The target is a bacterial DeoR/GlpR transcriptional regulator.

Target sequence: MSFAPEVTTIVVGGILRRRTSSLVDMLSPDMLRRLHIDVAFLSCRGFTFANGMMESDLREAQLKRAMAMAAQRTVALIDTSKFGQPYTASSLLPEEVDELITGDELAPDARAQLQELGIETEYV

Starting nanobody, numbered sequentially along the chain: QVQLVESGGGSAQPGGSLRLSCAVSGSSFSIKRGGWFRQAPGKQRELVARIGKAFGITNYADSVKGRFTISRDNGWNTVYLQSNSLKPEDSAVYYCNVNTVDYELLEYFFYWGQGTQVTVSS

The predicted pose of the binder on its target:
Amino acid sequence: MSFAPEVTTIVVGGILRRRTSSLVDMLSPDMLRRLHIDVAFLSCRGFTFANGMMESDLREAQLKRAMAMAAQRTVALIDTSKFGQPYTASSLLPEEVDELITGDELAPDARAQLQELGIETEYV
Amino acid sequence: QVQLVESGGGSAQPGGSLRLSCAVSGSSFSIKRGGWFRQAPGKQRELVARIGKAFGITNYADSVKGRFTISRDNGWNTVYLQSNSLKPEDSAVYYCNVNTVDYELLEYFFYWGQGTQVTVSS
Repeated sequence: MSFAPEVTTIVVGGILRRRTSSLVDMLSPDMLRRLHIDVAFLSCRGFTFANGMMESDLREAQLKRAMAMAAQRTVALIDTSKFGQPYTASSLLPEEVDELITGDELAPDARAQLQELGIETEYV
Repeated sequence: QVQLVESGGGSAQPGGSLRLSCAVSGSSFSIKRGGWFRQAPGKQRELVARIGKAFGITNYADSVKGRFTISRDNGWNTVYLQSNSLKPEDSAVYYCNVNTVDYELLEYFFYWGQGTQVTVSS
């Protein structure tokens, strides 16, 4: 088995709200180009098929959006309770979500919509 | 500004094959993914296949799984759709799509080609 390459992983959640405000203020376009993020795991407060991944805090939504754009790969972590729950600001629109991990109890209608959008989903 | 030109469409008989190509030109800073969509007369445009840039993860509409294969060259100058075992139901205008990111605007951009007709005789 060969050595696995080093992977830069960023997990962004609600517990970092005060720090995320500071990080968003520091993330210029030039700094985003210099970030070498292999995988970003992103959570959200709610998800709707109209507005995508949503946050109650605009700065947190902006941080999550910036991280997704700087990462080679983005994985959305959205438990089933968050589906159908709208909030104030979108971080990623539905068409911008590539991969998603959610609970295996997700309703068939929601599963069908994820598949129709072409979102690669893992049910756990 | 990204520009997309589709080619390789045309007529085929049932069970036949066509290889669609999408030439990608212009300024393409941060491609996130490429894809193929299709639209038959009187119907909404639908996803056919998609491929992500970073890891090559593919996704296919159920109607084409096992028959169609999306790919791209290493430089992302061309995105391909190999369409095998064609059916009359596959007749449509096929559109290439590329999604990019702009870090200065914090925006995703969706670029579309003009389309290429695929017609499968009945």

Every structure and binding outcome here comes from prediction, not from measurement.

## Position 107

What does E to A at position 107 of the binder do?

The mutant is predicted to bind more weakly than the starting design, which remains the incumbent. E107 forms a salt bridge with target R65. Alanine cannot, which may be why the model finds no reliable placement for this mutant.

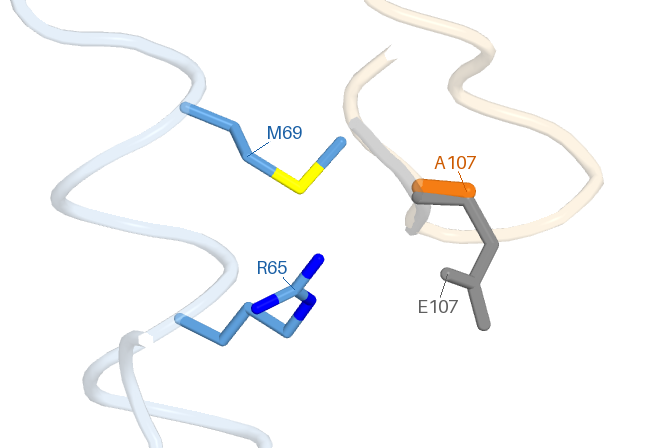
E to A at position 107 beside target R65 and M69, with the old side chain gray, the new one orange and target residues blue. Only one of the repeated predictions is pictured each time, with dashes for its possible hydrogen bonds; the text goes by what most predictions agree on, which may be fewer bonds.

## Position 28

Does S to I at position 28, in CDR1, matter?

The score is essentially unchanged, so serine stays. Neither residue holds a lasting contact with the target. Elsewhere, binder K32 loses its hydrogen bond to the target's A68 backbone and binder L106 leaves target A66, at no evident cost.

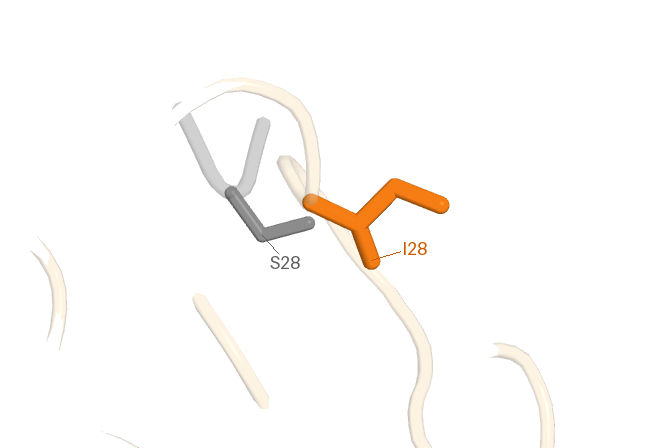
S to I at position 28, with no target residue near enough to draw.

## Position 106

How does L to F at position 106, in CDR3, fare?

It is predicted to stabilize the complex, and the mutant becomes the incumbent. Leucine lies against target A66 and M69 and hydrogen-bonds through its backbone to R65. Phenylalanine keeps all of this and adds side-chain contact with L32 and R65, suggesting that its ring fills this largely nonpolar helical surface better.

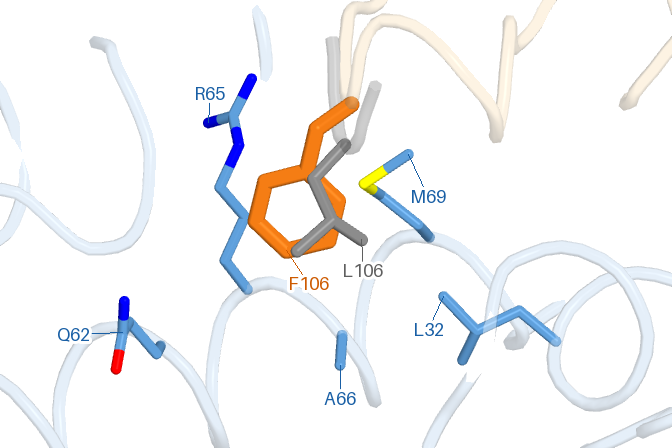
L to F at position 106 among target L32, Q62, R65, A66 and M69.

## Positions 52, 103 and 107

What comes of combining G to L at position 52, Y to F at position 103 and E to A at position 107?

The modelled interface improves, and all three are carried forward. Glycine only grazes target Q72, whereas leucine rests against D98. F103 gives up tyrosine's hydrogen bond to the target's M69 backbone, but keeps P29, L32, R33 and M69 and adds A70. Alanine loses the salt bridge to target R65 but also removes a negative charge near target E96.

In CDR2, binder I57 shifts from target Q72 to R73, N59 gains target E120, and F55 leaves target H36. No single substitution can be credited here, and A107 alone did worse earlier.

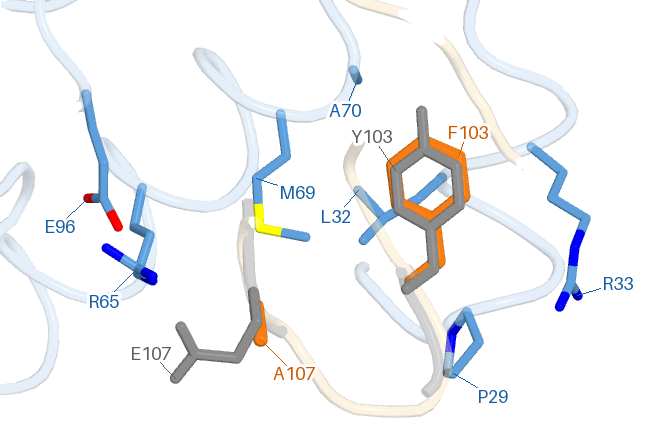
Y to F at position 103 and E to A at position 107, with target P29, L32, R33, R65, M69, A70 and E96.

## Position 106 again

What about F to W at position 106?

The mutant is far less likely to bind, by the model, and is dropped. Phenylalanine sits against target R65, A66 and M69, while the tryptophan mutant has no dependable pose. The double ring may be too bulky here.

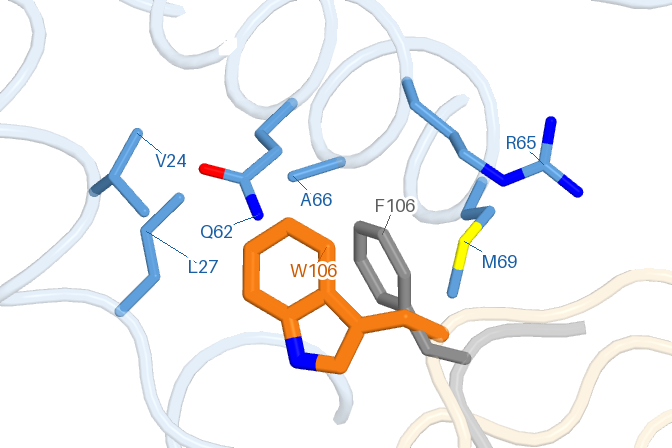
F to W at position 106 near target V24, L27, Q62, R65, A66 and M69.

## Position 32

What happens with K to H at position 32, in CDR1?

It is predicted to destabilize the complex severely, so lysine stays. K32 donates hydrogen bonds to the backbone of target A68 and A71. The shorter histidine may fail to reach them, though the mutant's placement is too uncertain to tell.

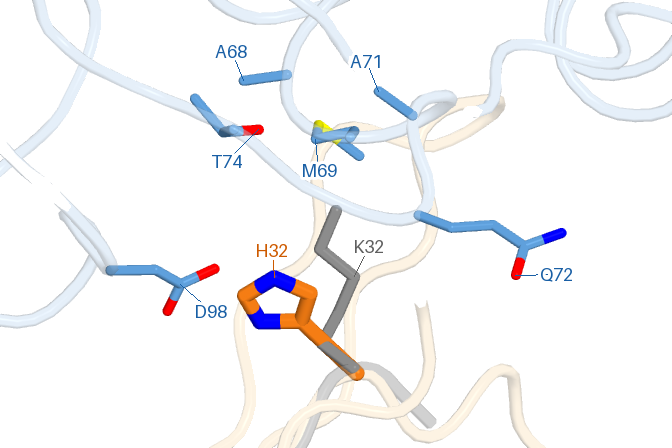
K to H at position 32, laid onto the incumbent's pose, near target A68, M69, A71, Q72 and D98.

## Position 30

Does S to G at position 30 make a difference?

The mutant is about level by the score and is not adopted. Neither serine nor glycine consistently engages the target, so the hydroxyl appears dispensable.

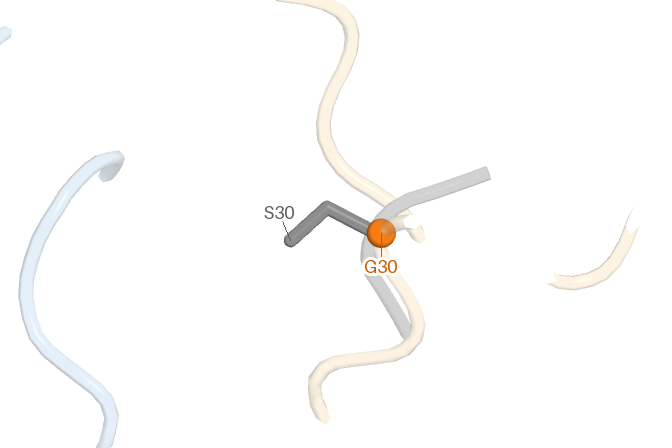
S to G at position 30, with no target residue in drawing range.

## Position 52

What follows from reverting L to G at position 52?

The modelled interface deteriorates sharply, and leucine is retained. Without the side chain that leans on target D98, the model cannot settle on a pose. This isolates leucine's value in the incumbent, although earlier designs managed with glycine.

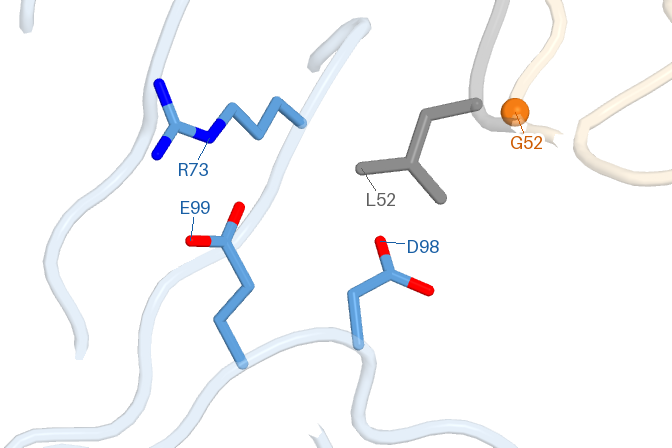
L to G at position 52 beside target R73, D98 and E99.

## Positions 54, 99 and 108

How do A to S at position 54, N to L at position 99 and Y to K at position 108 work together?

The mutant is far inferior by the score, and none is kept. In the incumbent, A54 meets target Q72 and R73, N99 brushes E95, and Y108 spreads over R65, M69, L92 and E96. The mutant docks unreliably. Losing the broad tyrosine ring is a plausible cause, but the substitutions cannot be separated.

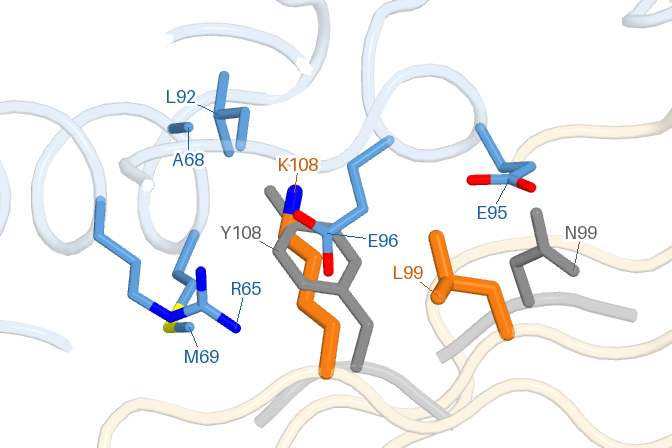
Y to K at position 108 and N to L at position 99, with target R65, M69, L92, E95 and E96.

## Leucine at position 106

What does the reversion F to L at position 106 bring?

Binding is predicted to be much weaker, so phenylalanine stays. Its contacts with target R65, A66 and M69 give way to an uncertain pose. Leucine served in the starting design, so the intervening substitutions may have increased reliance on the ring.

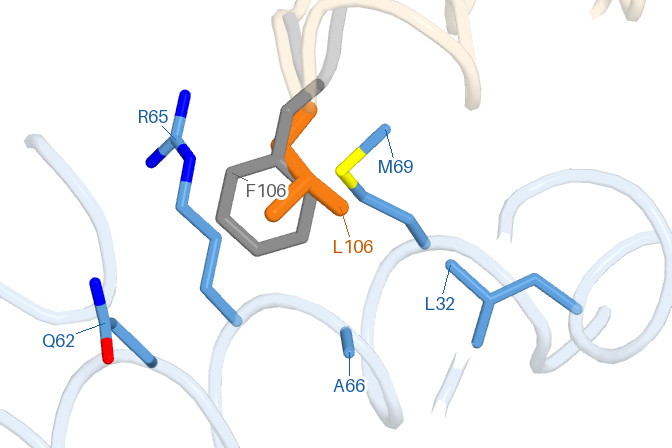
F to L at position 106 among target L32, Q62, R65, A66 and M69.

## Tyrosine at position 106

And F to Y at position 106?

This mutant is less likely to bind, by the model, and the incumbent stands. Tyrosine hydrogen-bonds to the target's L27 backbone, touches P29, L32 and M69, and bonds through its own backbone to R65. However, it no longer nestles against R65 and A66, suggesting that the hydroxyl draws the ring from a better seat.

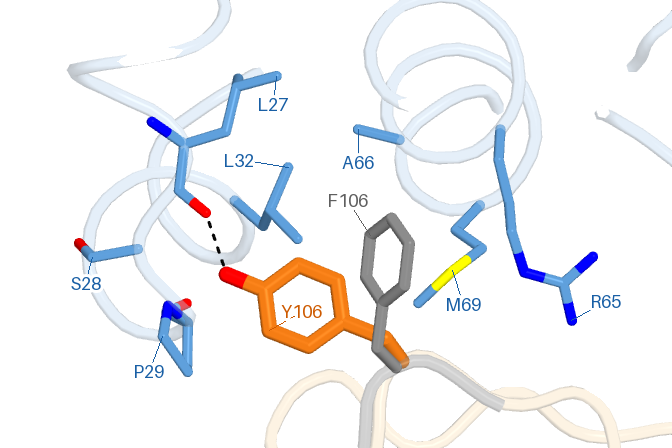
F to Y at position 106 with target L27, P29, L32, R65, A66 and M69.

## Position 33

What is the effect of R to E at binder position 33?

It is predicted to destabilize the complex greatly and is discarded. Arginine forms a salt bridge with target D98 and a hydrogen bond to the E95 backbone. Glutamate can supply neither and is probably repelled by this acidic patch; no credible pose emerges.

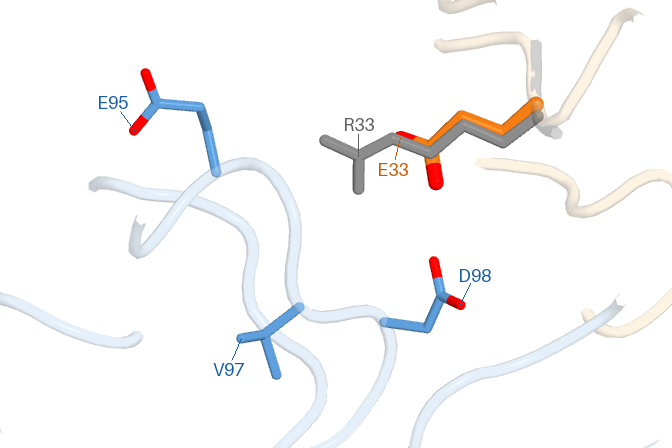
R to E at position 33 near target E95, V97 and D98.

## Position 28 again

How does S to I at position 28 fare in the current incumbent?

Predicted binding again hardly moves, and serine remains. Neither side chain maintains contact with the target, which likely explains the indifference.

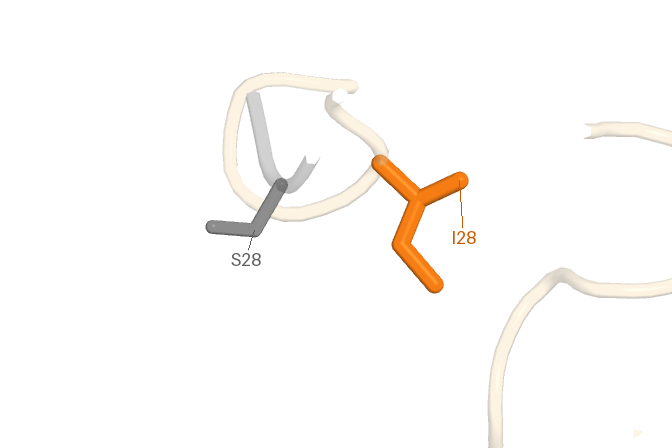
S to I at position 28, with no target residue close enough to show.

## Glutamine at position 52

What does L to Q at position 52 change?

The mutant is inferior by the score, so leucine stays. Leucine presses against target D98, but glutamine merely skims R73, D98 and E99. Binder R50 trades its hydrogen bond to the D98 backbone for a salt bridge with that residue. Close nonpolar contact seems to suit position 52 despite the charged surroundings.

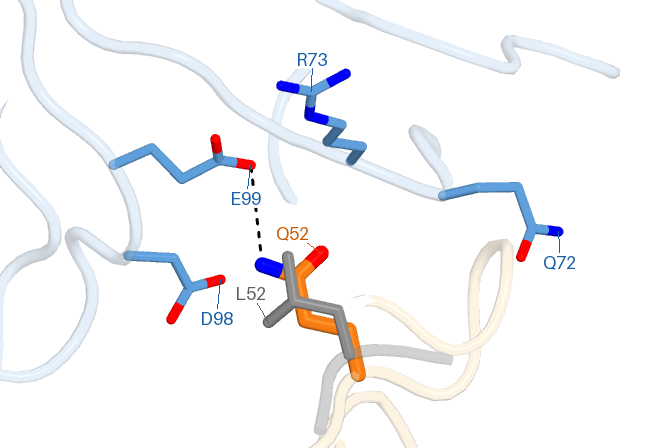
L to Q at position 52 beside target Q72, R73, D98 and E99.

## Positions 32, 34 and 99

What results from K to H at position 32, G to A at position 34 and N to L at position 99?

The mutant is predicted to bind more tightly and becomes the incumbent. Histidine exchanges lysine's bonds to the target's A68 and A71 backbone for a hydrogen bond and close contact with D98. Position 34 stays off the target, position 99 still only grazes E95, and binder I57 loses target R73.

Because H32 alone fared badly, it appears to need one or both companions. They may reshape the binder, but the contacts do not show how.

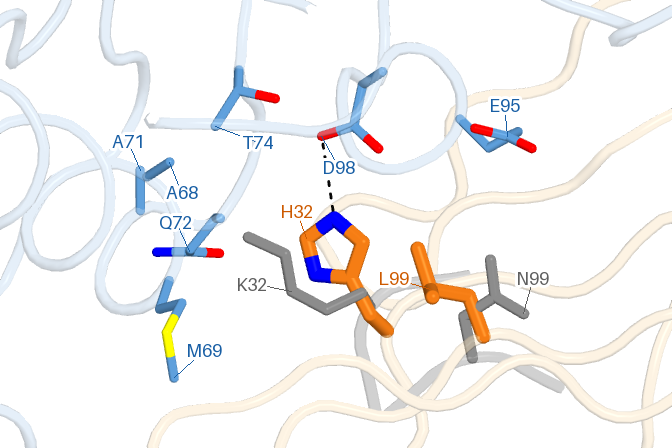
K to H at position 32 and N to L at position 99, with target A68, A71, E95 and D98.

## Position 31

Does I to L at position 31 alter anything?

The modelled interface is about as good as before, and isoleucine is kept. Neither isomer reliably reaches the target. Binder R50 stops resting against target D98, without apparent penalty.

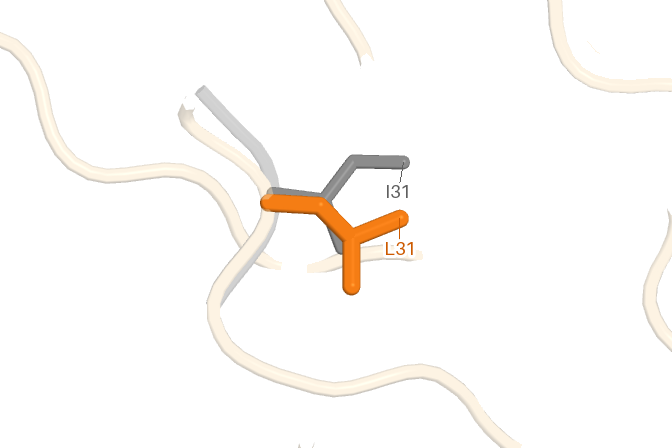
I to L at position 31, with no target residue nearby to draw.

## Position 102

How does D to S at position 102, in CDR3, turn out?

The mutant is superior by the score and takes over as incumbent. Both residues make only glancing contact with target M69, so the contacts leave the gain unexplained.

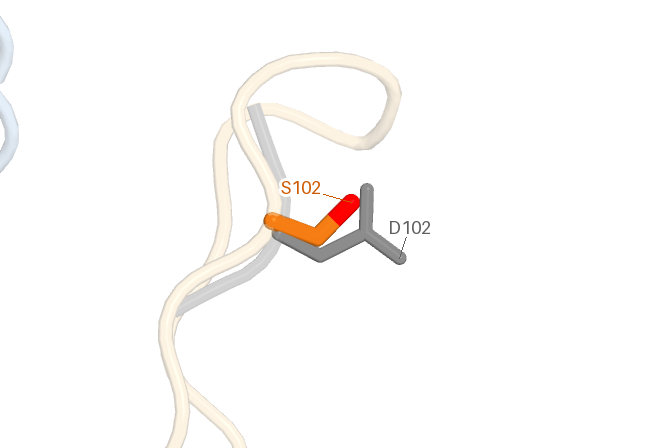
D to S at position 102, with no target residue near enough to draw.

## Positions 101, 103 and 110

What happens with V to H at position 101, F to W at position 103 and F to W at position 110?

The modelled interface deteriorates drastically, and the incumbent stands. V101 touches target M69, F103 lies among P29, L32, R33, M69 and A70, and F110 covers E95 and E96. With all three enlarged, no trustworthy pose appears. Crowding is plausible, but no one substitution can be blamed.

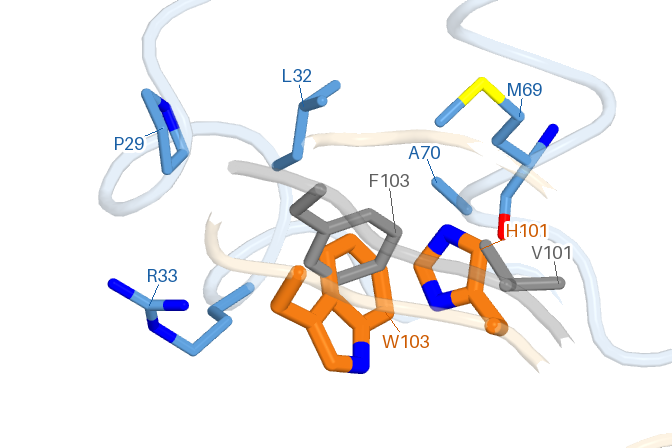
F to W at position 103 and V to H at position 101, laid onto the incumbent's pose, with target P29, L32, R33, M69 and A70.

## The best design

The best design overall carries H32, A34, L52, L99, S102, F103, F106 and A107. It is far superior to the start by the score, and its interface is predicted with confidence.

Its sequence: QVQLVESGGGSAQPGGSLRLSCAVSGSSFSIHRAGWFRQAPGKQRELVARILKAFGITNYADSVKGRFTISRDNGWNTVYLQSNSLKPEDSAVYYCNVLTVSFELFAYFFYWGQGTQVTVSS

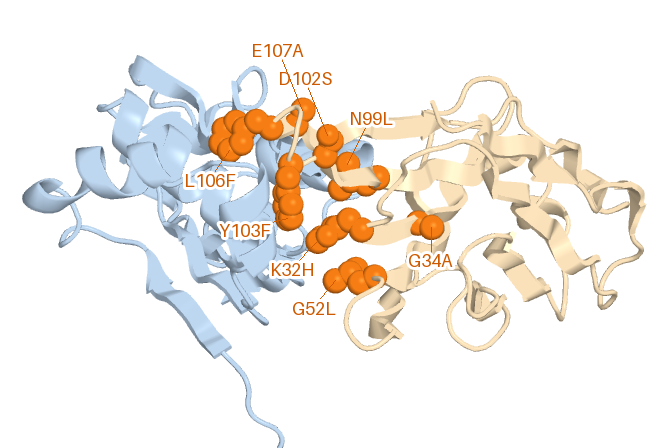
The whole final complex, with the target pale blue, the binder pale orange and side chains that differ from the start as orange spheres.

## What does this target want from a binder?

The predictions favor aromatic CDR3 side chains over the helical surface around target M69. Binder F103 and F106 cover the region of target L32 and M69, Y108 extends to L92 and E96, and F110 lies over E95 and E96. At position 106, phenylalanine beats leucine, tyrosine and tryptophan. Binder E104 adds a salt bridge to target R33.

Around target D98, the predictions favor arginine at binder position 33, leucine at 52, and hydrogen bonds from R50 and H32, the latter only in the company of A34 and L99. Serine is preferred to aspartate at 102, while the substitutions tried at 28, 30 and 31 matter little.

They disfavor a negative charge at binder position 33, glycine or glutamine at 52, and enlarging 101, 103 and 110 together. H32 and A107 each do worse alone yet belong to favorable combinations, so a substitution should be judged in the design that carries it.